# Fitting a nanobody to ribosomal protein uL29

A phenylalanine projects from a helix in the middle of this site, with polar and charged residues close by. It belongs to the target, large ribosomal subunit protein uL29 from Parachlamydiaceae. Nothing here comes from a binding experiment: every structure and effect is a prediction.

Target sequence: MYKAKDLRDQSLEELEATYDESCRKLFELQNEFRSQKKRENPHEIKHARKDIARLLTVITEKRRGNQNQTNRG

Starting nanobody: QVQLQESGGGLVQAGGSLRLSCAASGRISSYFSFGWFRQAPGKEREFVTAISGSGGSPNYADSVKGRFTISRDNAKNTAYLQMNSLKPEDTAVYYCAGLNVSRDDPEDVSIYWGQGTQVTVSS

Folding the sequences together gives this model.
Amino acid sequence: MYKAKDLRDQSLEELEATYDESCRKLFELQNEFRSQKKRENPHEIKHARKDIARLLTVITEKRRGNQNQTNRG
Amino acid sequence: QVQLQESGGGLVQAGGSLRLSCAASGRISSYFSFGWFRQAPGKEREFVTAISGSGGSPNYADSVKGRFTISRDNAKNTAYLQMNSLKPEDTAVYYCAGLNVSRDDPEDVSIYWGQGTQVTVSS
Repeated sequence: MYKAKDLRDQSLEELEATYDESCRKLFELQNEFRSQKKRENPHEIKHARKDIARLLTVITEKRRGNQNQTNRG
Repeated sequence: QVQLQESGGGLVQAGGSLRLSCAASGRISSYFSFGWFRQAPGKEREFVTAISGSGGSPNYADSVKGRFTISRDNAKNTAYLQMNSLKPEDTAVYYCAGLNVSRDDPEDVSIYWGQGTQVTVSS
């Protein structure tokens, strides 16, 4: 699981790569859950969803910050 | 709700090419991610590729790397899978998958699956 403050130390490129990997993991977890009966899998899916949400929050913050920094008065 | 519709499957000779499409409709965020899975007869459904809404590089399974290319058209909410140098081992039903993340509710991360499209590669 990722914490938002630790993610903010990473570059936008690193965050985007981590987001891509996290999305793949969630796809694979959901595919495994649908094809198999796995009772312990719900915790992994919940953690993966939280990681994706946190990654998007930080990515969005960095993109807004970069947009503001390119705005010169 | 999000609906996924695959198209472009068919019969092709080994060494040939096909292009699959997956159109997403419904309530789609700008961070919507597309994936492709496939299921060969008698096998479990396996990951093929994914492209996220983050703008990063796509992911590919090793078995298709260098032969398959995923792309997306955000204006049409559509993903494409270009399949080149097709082999009989690529014969499968190909399923589009979608991952939607709500901006208003981070717990609203939902996975959607298409009905699948048959790809048959003859030797």

Numbering runs sequentially along each chain, without an antibody scheme. That phenylalanine is target F27, initially surrounded by binder S33, F37, A50, A97, L99 and I111. Every replacement is made in the binder, and each variant is built on and compared with the incumbent, the best design so far.

## The central helix and the loops facing it

Q: What do S33->A in CDR1 and V101->Y in CDR3 do together?

A: Predicted binding is essentially unchanged, and neither is kept. S33 rests against target F27, whereas alanine only grazes Y19, C23 and F27. Tyrosine retains valine's contact with target L56 and adds A53. The two effects may be small, or may cancel.

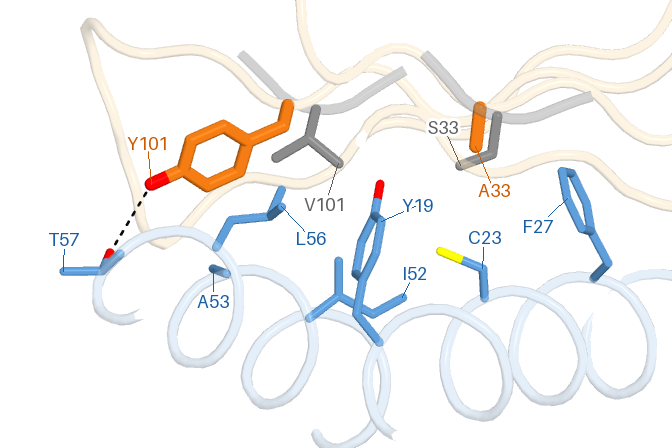
S33->A and V101->Y near target F27, A53 and L56, with old side chains gray, new ones orange and target residues blue. These views use one predicted model apiece and draw its polar contacts as dashes; some don't hold up in repeat predictions, and the text doesn't count them.

Q: How does the pair A97->L and I111->L, both in CDR3, fare?

A: It is predicted to diminish binding. A97 touches target F27, and I111 lies against L26, F27 and Q30, but the variant cannot be placed reliably. A larger or differently branched side chain may crowd this region, though neither replacement can be blamed individually.

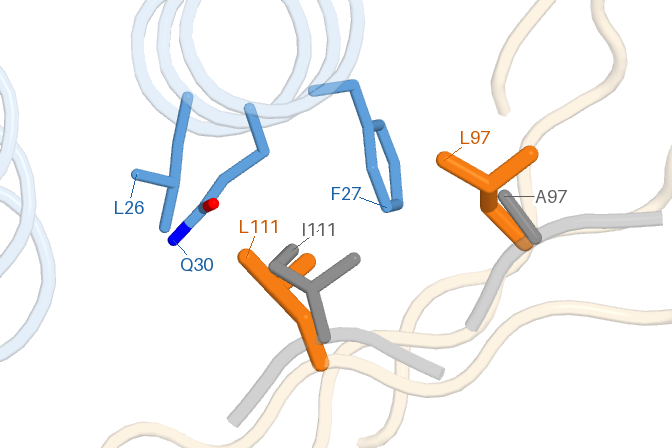
A97->L and I111->L beside target L26, F27 and Q30.

Q: What follows from S52->D in CDR2?

A: The variant scores below the incumbent. Serine touches target Y19 and hydrogen-bonds to D20; with aspartate, no dependable binding geometry emerges. Aspartate would exchange a hydrogen-bond donor for a negative charge beside another acid.

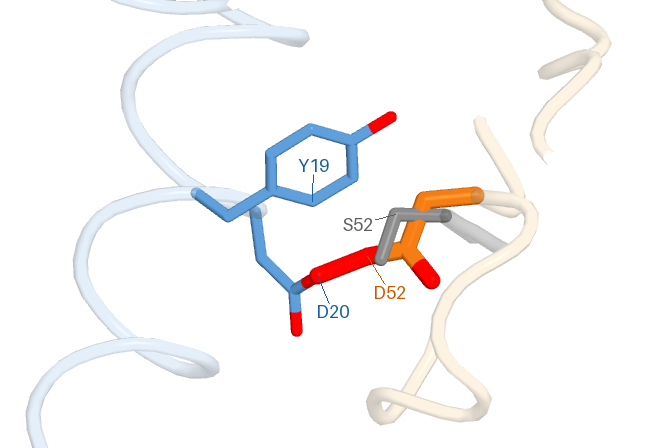
S52->D next to target Y19 and D20.

Q: And L99->Y in CDR3?

A: This is expected to be a weaker binder. Leucine sits against target C23, L26 and F27, while the tyrosine variant's position is uncertain. A longer, rigid side chain with a polar tip may fit this nonpolar patch poorly.

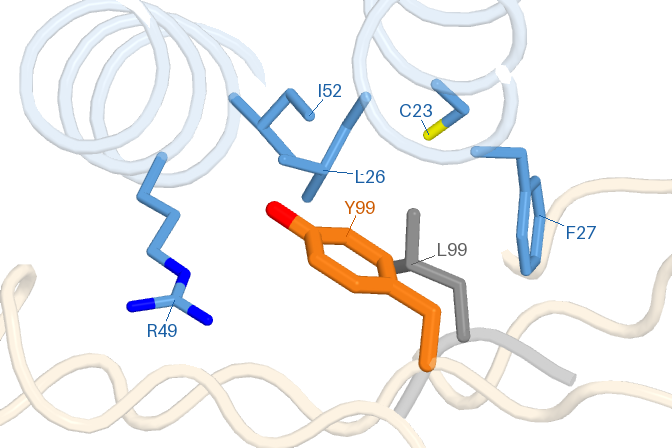
L99->Y among target C23, L26 and F27.

## CDR2 and the acidic stretch

Q: What happens with S57->Y in CDR2?

A: It is predicted to boost binding, and the variant becomes the incumbent. S57 offers a backbone hydrogen bond to target D20, whereas tyrosine lies along E16, A17 and D20. The ring probably helps by covering more helix without adding charge. Elsewhere, binder E44 gains a hydrogen bond to target Q36, and binder S54 loses its bond to D20.

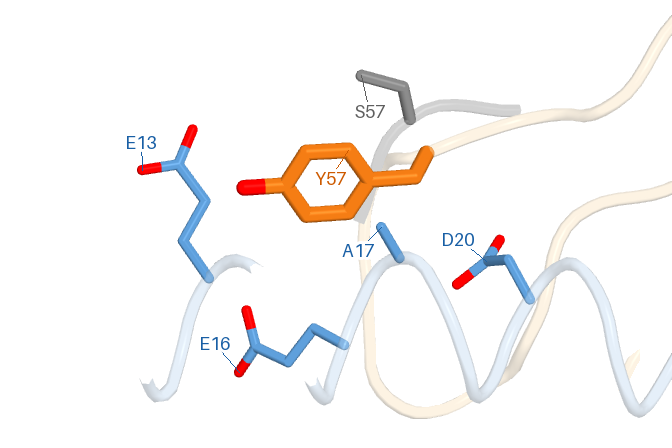
S57->Y alongside target E16, A17 and D20.

Q: With Y57 in place, what comes of F34->L in CDR1 plus S54->D in CDR2?

A: Together they score below the incumbent. Either residue at 34 only brushes target F27. S54 touches target Y19 and makes a backbone hydrogen bond to R63; aspartate instead forms a salt bridge with R63 but approaches the negative E16. Binder S52 also loses its packing against D20. Repulsion may offset the bridge, although F34->L could matter too.

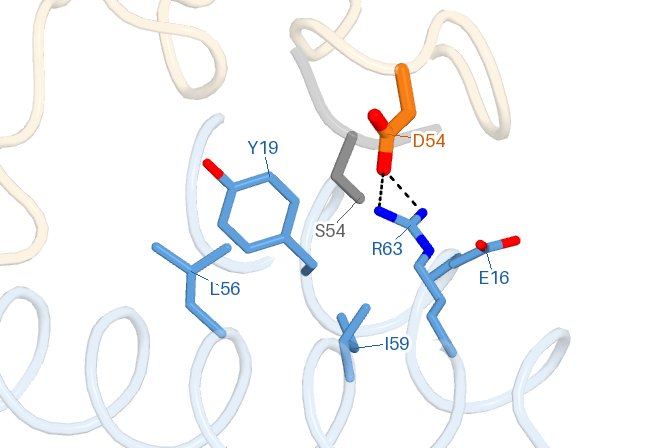
S54->D with target E16, Y19 and R63.

Q: What is the effect of S52->H in CDR2?

A: The variant is expected to be a much weaker binder. In the incumbent, S52 nestles against target Y19 and D20, hydrogen-bonding to D20 through both backbone and side chain. Histidine touches D20 and C23 but makes neither bond, and binder Y57 loses contact with target E16. The ring probably displaces the loop.

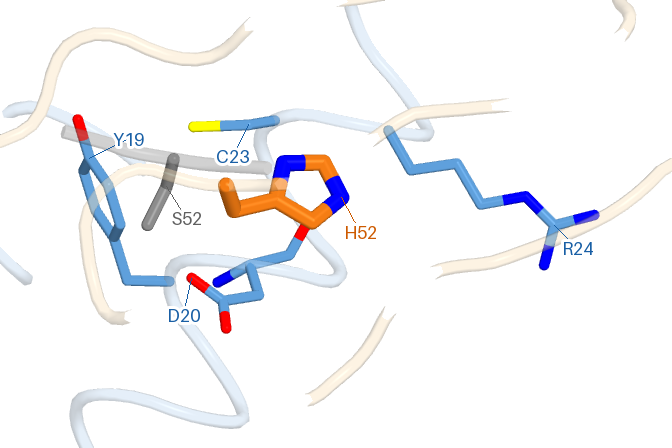
S52->H near target Y19, D20 and C23.

Q: How does Y57->W in CDR2 compare?

A: It scores below the incumbent. Tyrosine's packing along target E16, A17 and D20 gives way to glancing contact with E13 and D20, and binder R45 loses a hydrogen bond to target N31. Ring shape seems to matter more than sheer size.

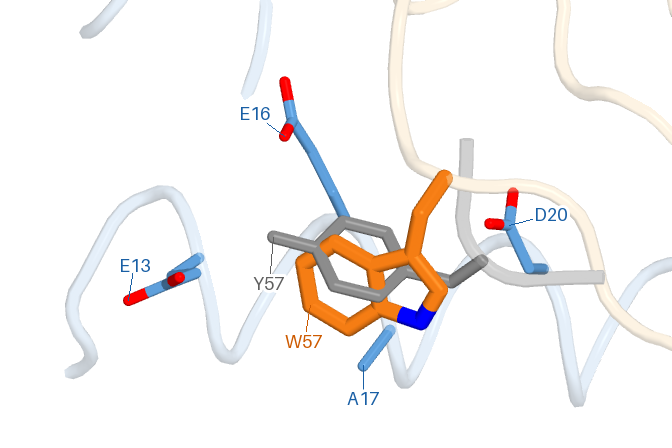
Y57->W by target E13, E16, A17 and D20.

Q: What about the neighboring replacement, P58->W?

A: Tryptophan here is predicted to diminish binding. Proline just skims target D20, and tryptophan finds no lasting partner. Binder S54 regains its bond to D20, while binder R45 loses one to N31. These mixed changes leave the cause unclear; proline may help shape the loop.

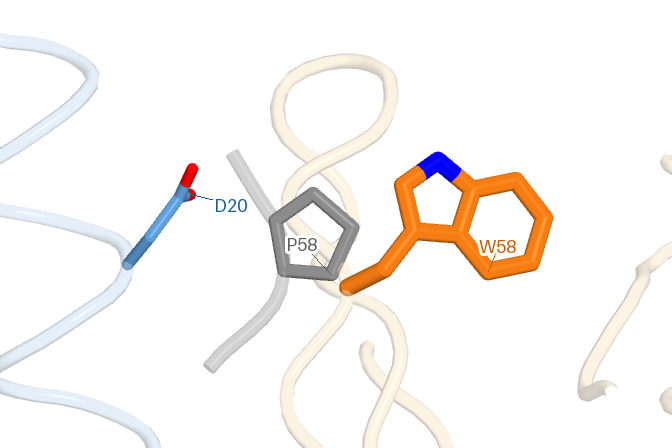
P58->W near target D20.

## The surface around target Y19 and C23

Q: What results from S33->D in CDR1 with D108->E in CDR3?

A: The pair scores far below the incumbent, and the modelled complex is unreliable. S33 lies against target F27, while D108 has no persistent target contact. Burying a charge beside the aromatic ring is a plausible cause, but neither replacement is tested alone.

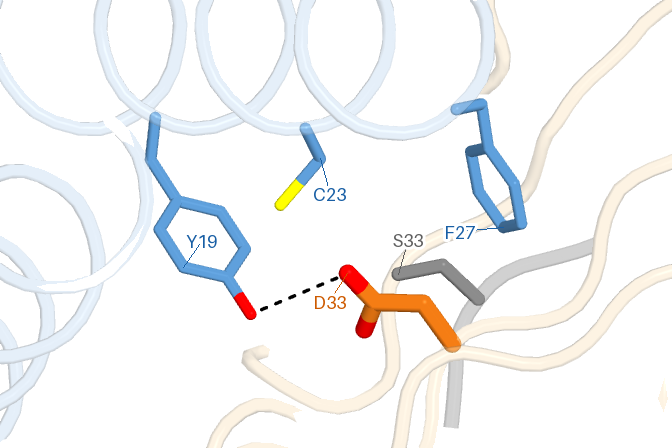
S33->D beside target Y19, C23 and F27.

Q: How does the design respond to S52->K in CDR2?

A: Lysine is predicted to diminish binding sharply. Although its charge complements target D20, no credible arrangement replaces serine's hydrogen-bonded one. The long side chain probably lacks room.

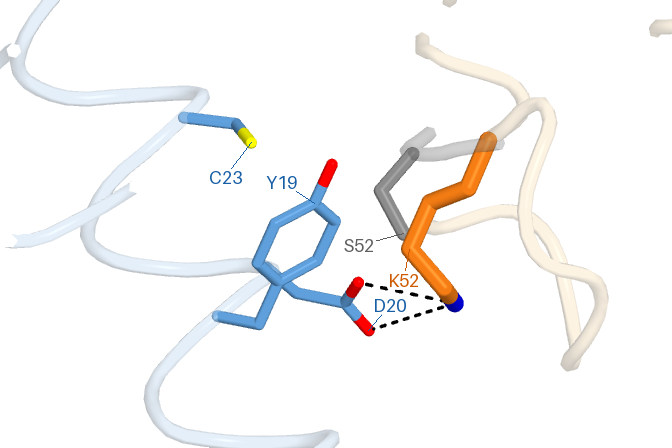
S52->K by target Y19, D20 and C23.

## CDR3 and the helix carrying target L56

Q: What does V101->L in CDR3 do?

A: This variant is expected to be a stronger binder and takes over as incumbent. Valine touches target L56; leucine reaches I52 instead, and binder R103 now settles against L56. Binder E44 loses its contacts with target Q36, and binder R45 its packing on N31. The benefit may come from CDR3 covering both nonpolar residues.

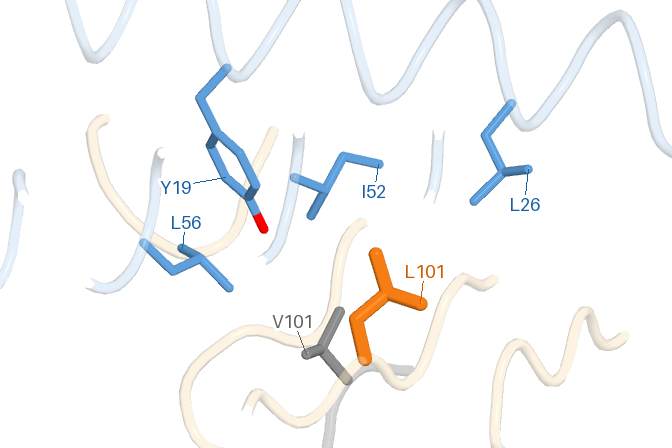
V101->L among target Y19, L26, I52 and L56.

Q: Starting from Y57 and L101, what follows from R103->S in CDR3?

A: It scores below the incumbent. Arginine lies against target L56, whereas serine keeps no regular contact with the target. Arginine's long hydrocarbon stem apparently supplies packing that a short side chain cannot.

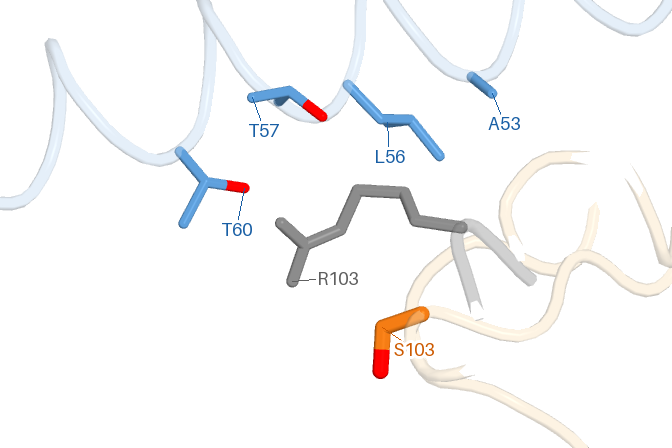
R103->S facing target A53, L56, T57 and T60.

## CDR2 at target D20

Q: How do I51->L and S52->I in CDR2 fare together?

A: A much weaker binder is expected, with no well-defined placement on the target. I51 hardly reaches target D20, while S52 hydrogen-bonds to it. Isoleucine at 52 adds bulk and removes the hydroxyl, though I51->L may contribute as well.

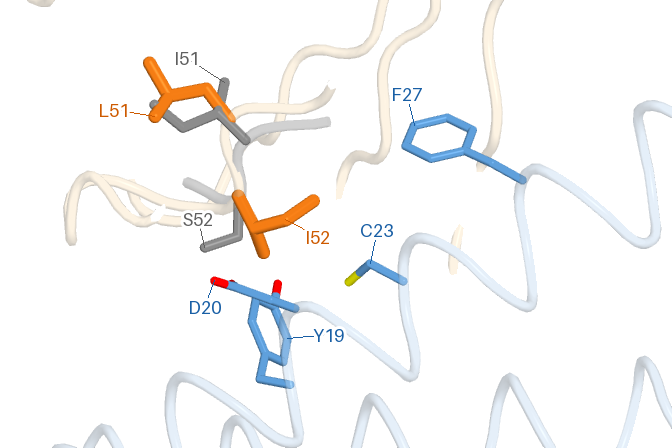
I51->L and S52->I near target Y19, D20 and C23.

Q: What happens with S52->L alone?

A: It scores far below the incumbent, and its docking is uncertain. Leucine's side chain cannot hydrogen-bond to target D20 and probably overfills serine's space beside Y19.

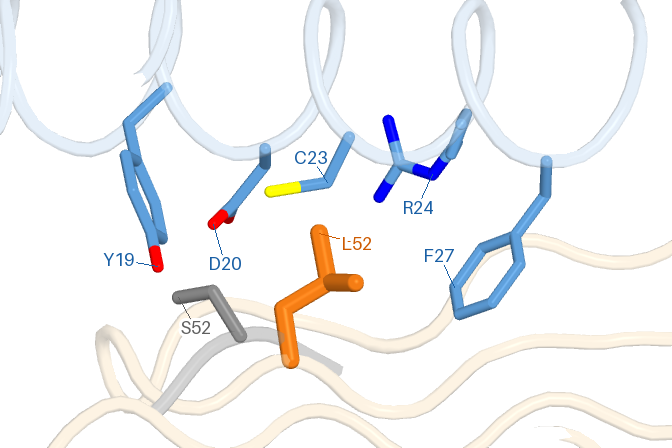
S52->L beside target Y19, D20 and C23.

Q: And with S52->R?

A: Arginine is predicted to diminish binding greatly, and the model yields no trustworthy complex. A salt bridge to target D20 is chemically possible, but acidic, basic, aromatic and aliphatic replacements all fall short here. This suggests that the site needs serine's small size and hydroxyl together.

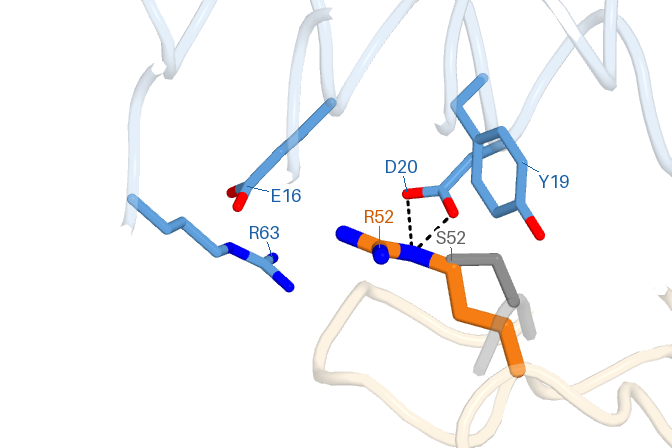
S52->R near target E16, Y19, D20 and R63.

## The surface from target F27 to R34

Q: What comes of combining S33->A in CDR1 with I111->D in CDR3?

A: The combination is predicted to boost binding, and both replacements are kept. Alanine rests on target F27, as serine did. Isoleucine touches F27 and Q30; aspartate gives up F27, retains Q30 and forms a salt bridge with R34. Binder R45 no longer sits close to that like-charged R34. Binder P106 also gains contacts with target R49 and A53, and binder R103 with T60. Better charge matching is a plausible explanation, but no variant separates the two replacements.

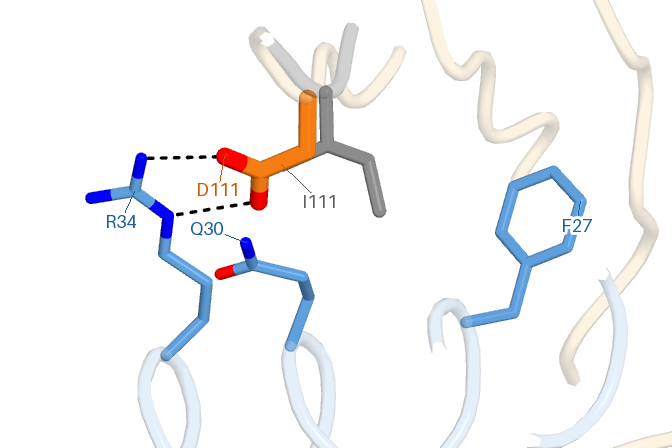
I111->D with target F27, Q30 and R34.

## The whole interface

The best design overall carries S33->A, S57->Y, V101->L and I111->D. It scores far above the starting nanobody, and its interface is predicted with confidence.

Final nanobody: QVQLQESGGGLVQAGGSLRLSCAASGRISSYFAFGWFRQAPGKEREFVTAISGSGGYPNYADSVKGRFTISRDNAKNTAYLQMNSLKPEDTAVYYCAGLNLSRDDPEDVSDYWGQGTQVTVSS

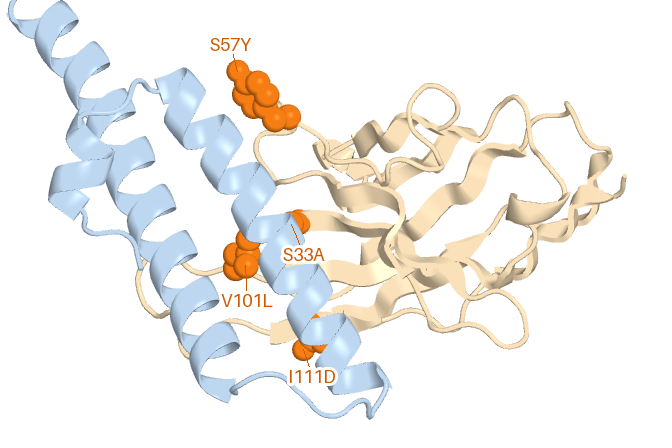
The final complex, with the target pale blue, the binder pale orange and side chains that differ from the start as orange spheres.

What does this target want? Around target F27, the predictions favor a close, nonpolar fit, supplied by binder A33, F37, A50, A97 and L99. At target D20, they favor the small, hydrogen-bonding S52, with Y57 lying along the helix from E13 to D20.

On the other helix, they favor leucine at binder 101 against target I52, and a long side chain such as R103 across L56. At the edge, the favored design pairs binder D111 with target R34 and binder E44 with target K37, while binder R45 hydrogen-bonds to target N31.

Above all, the predictions argue against replacing binder S52 with anything bulky or charged. They also disfavor tyrosine at 99, tryptophan at 57 or 58, and serine at 103. More tentatively, since the evidence comes from paired replacements, they discourage aspartate at 33 or 54 and leucine at 97 and 111 together.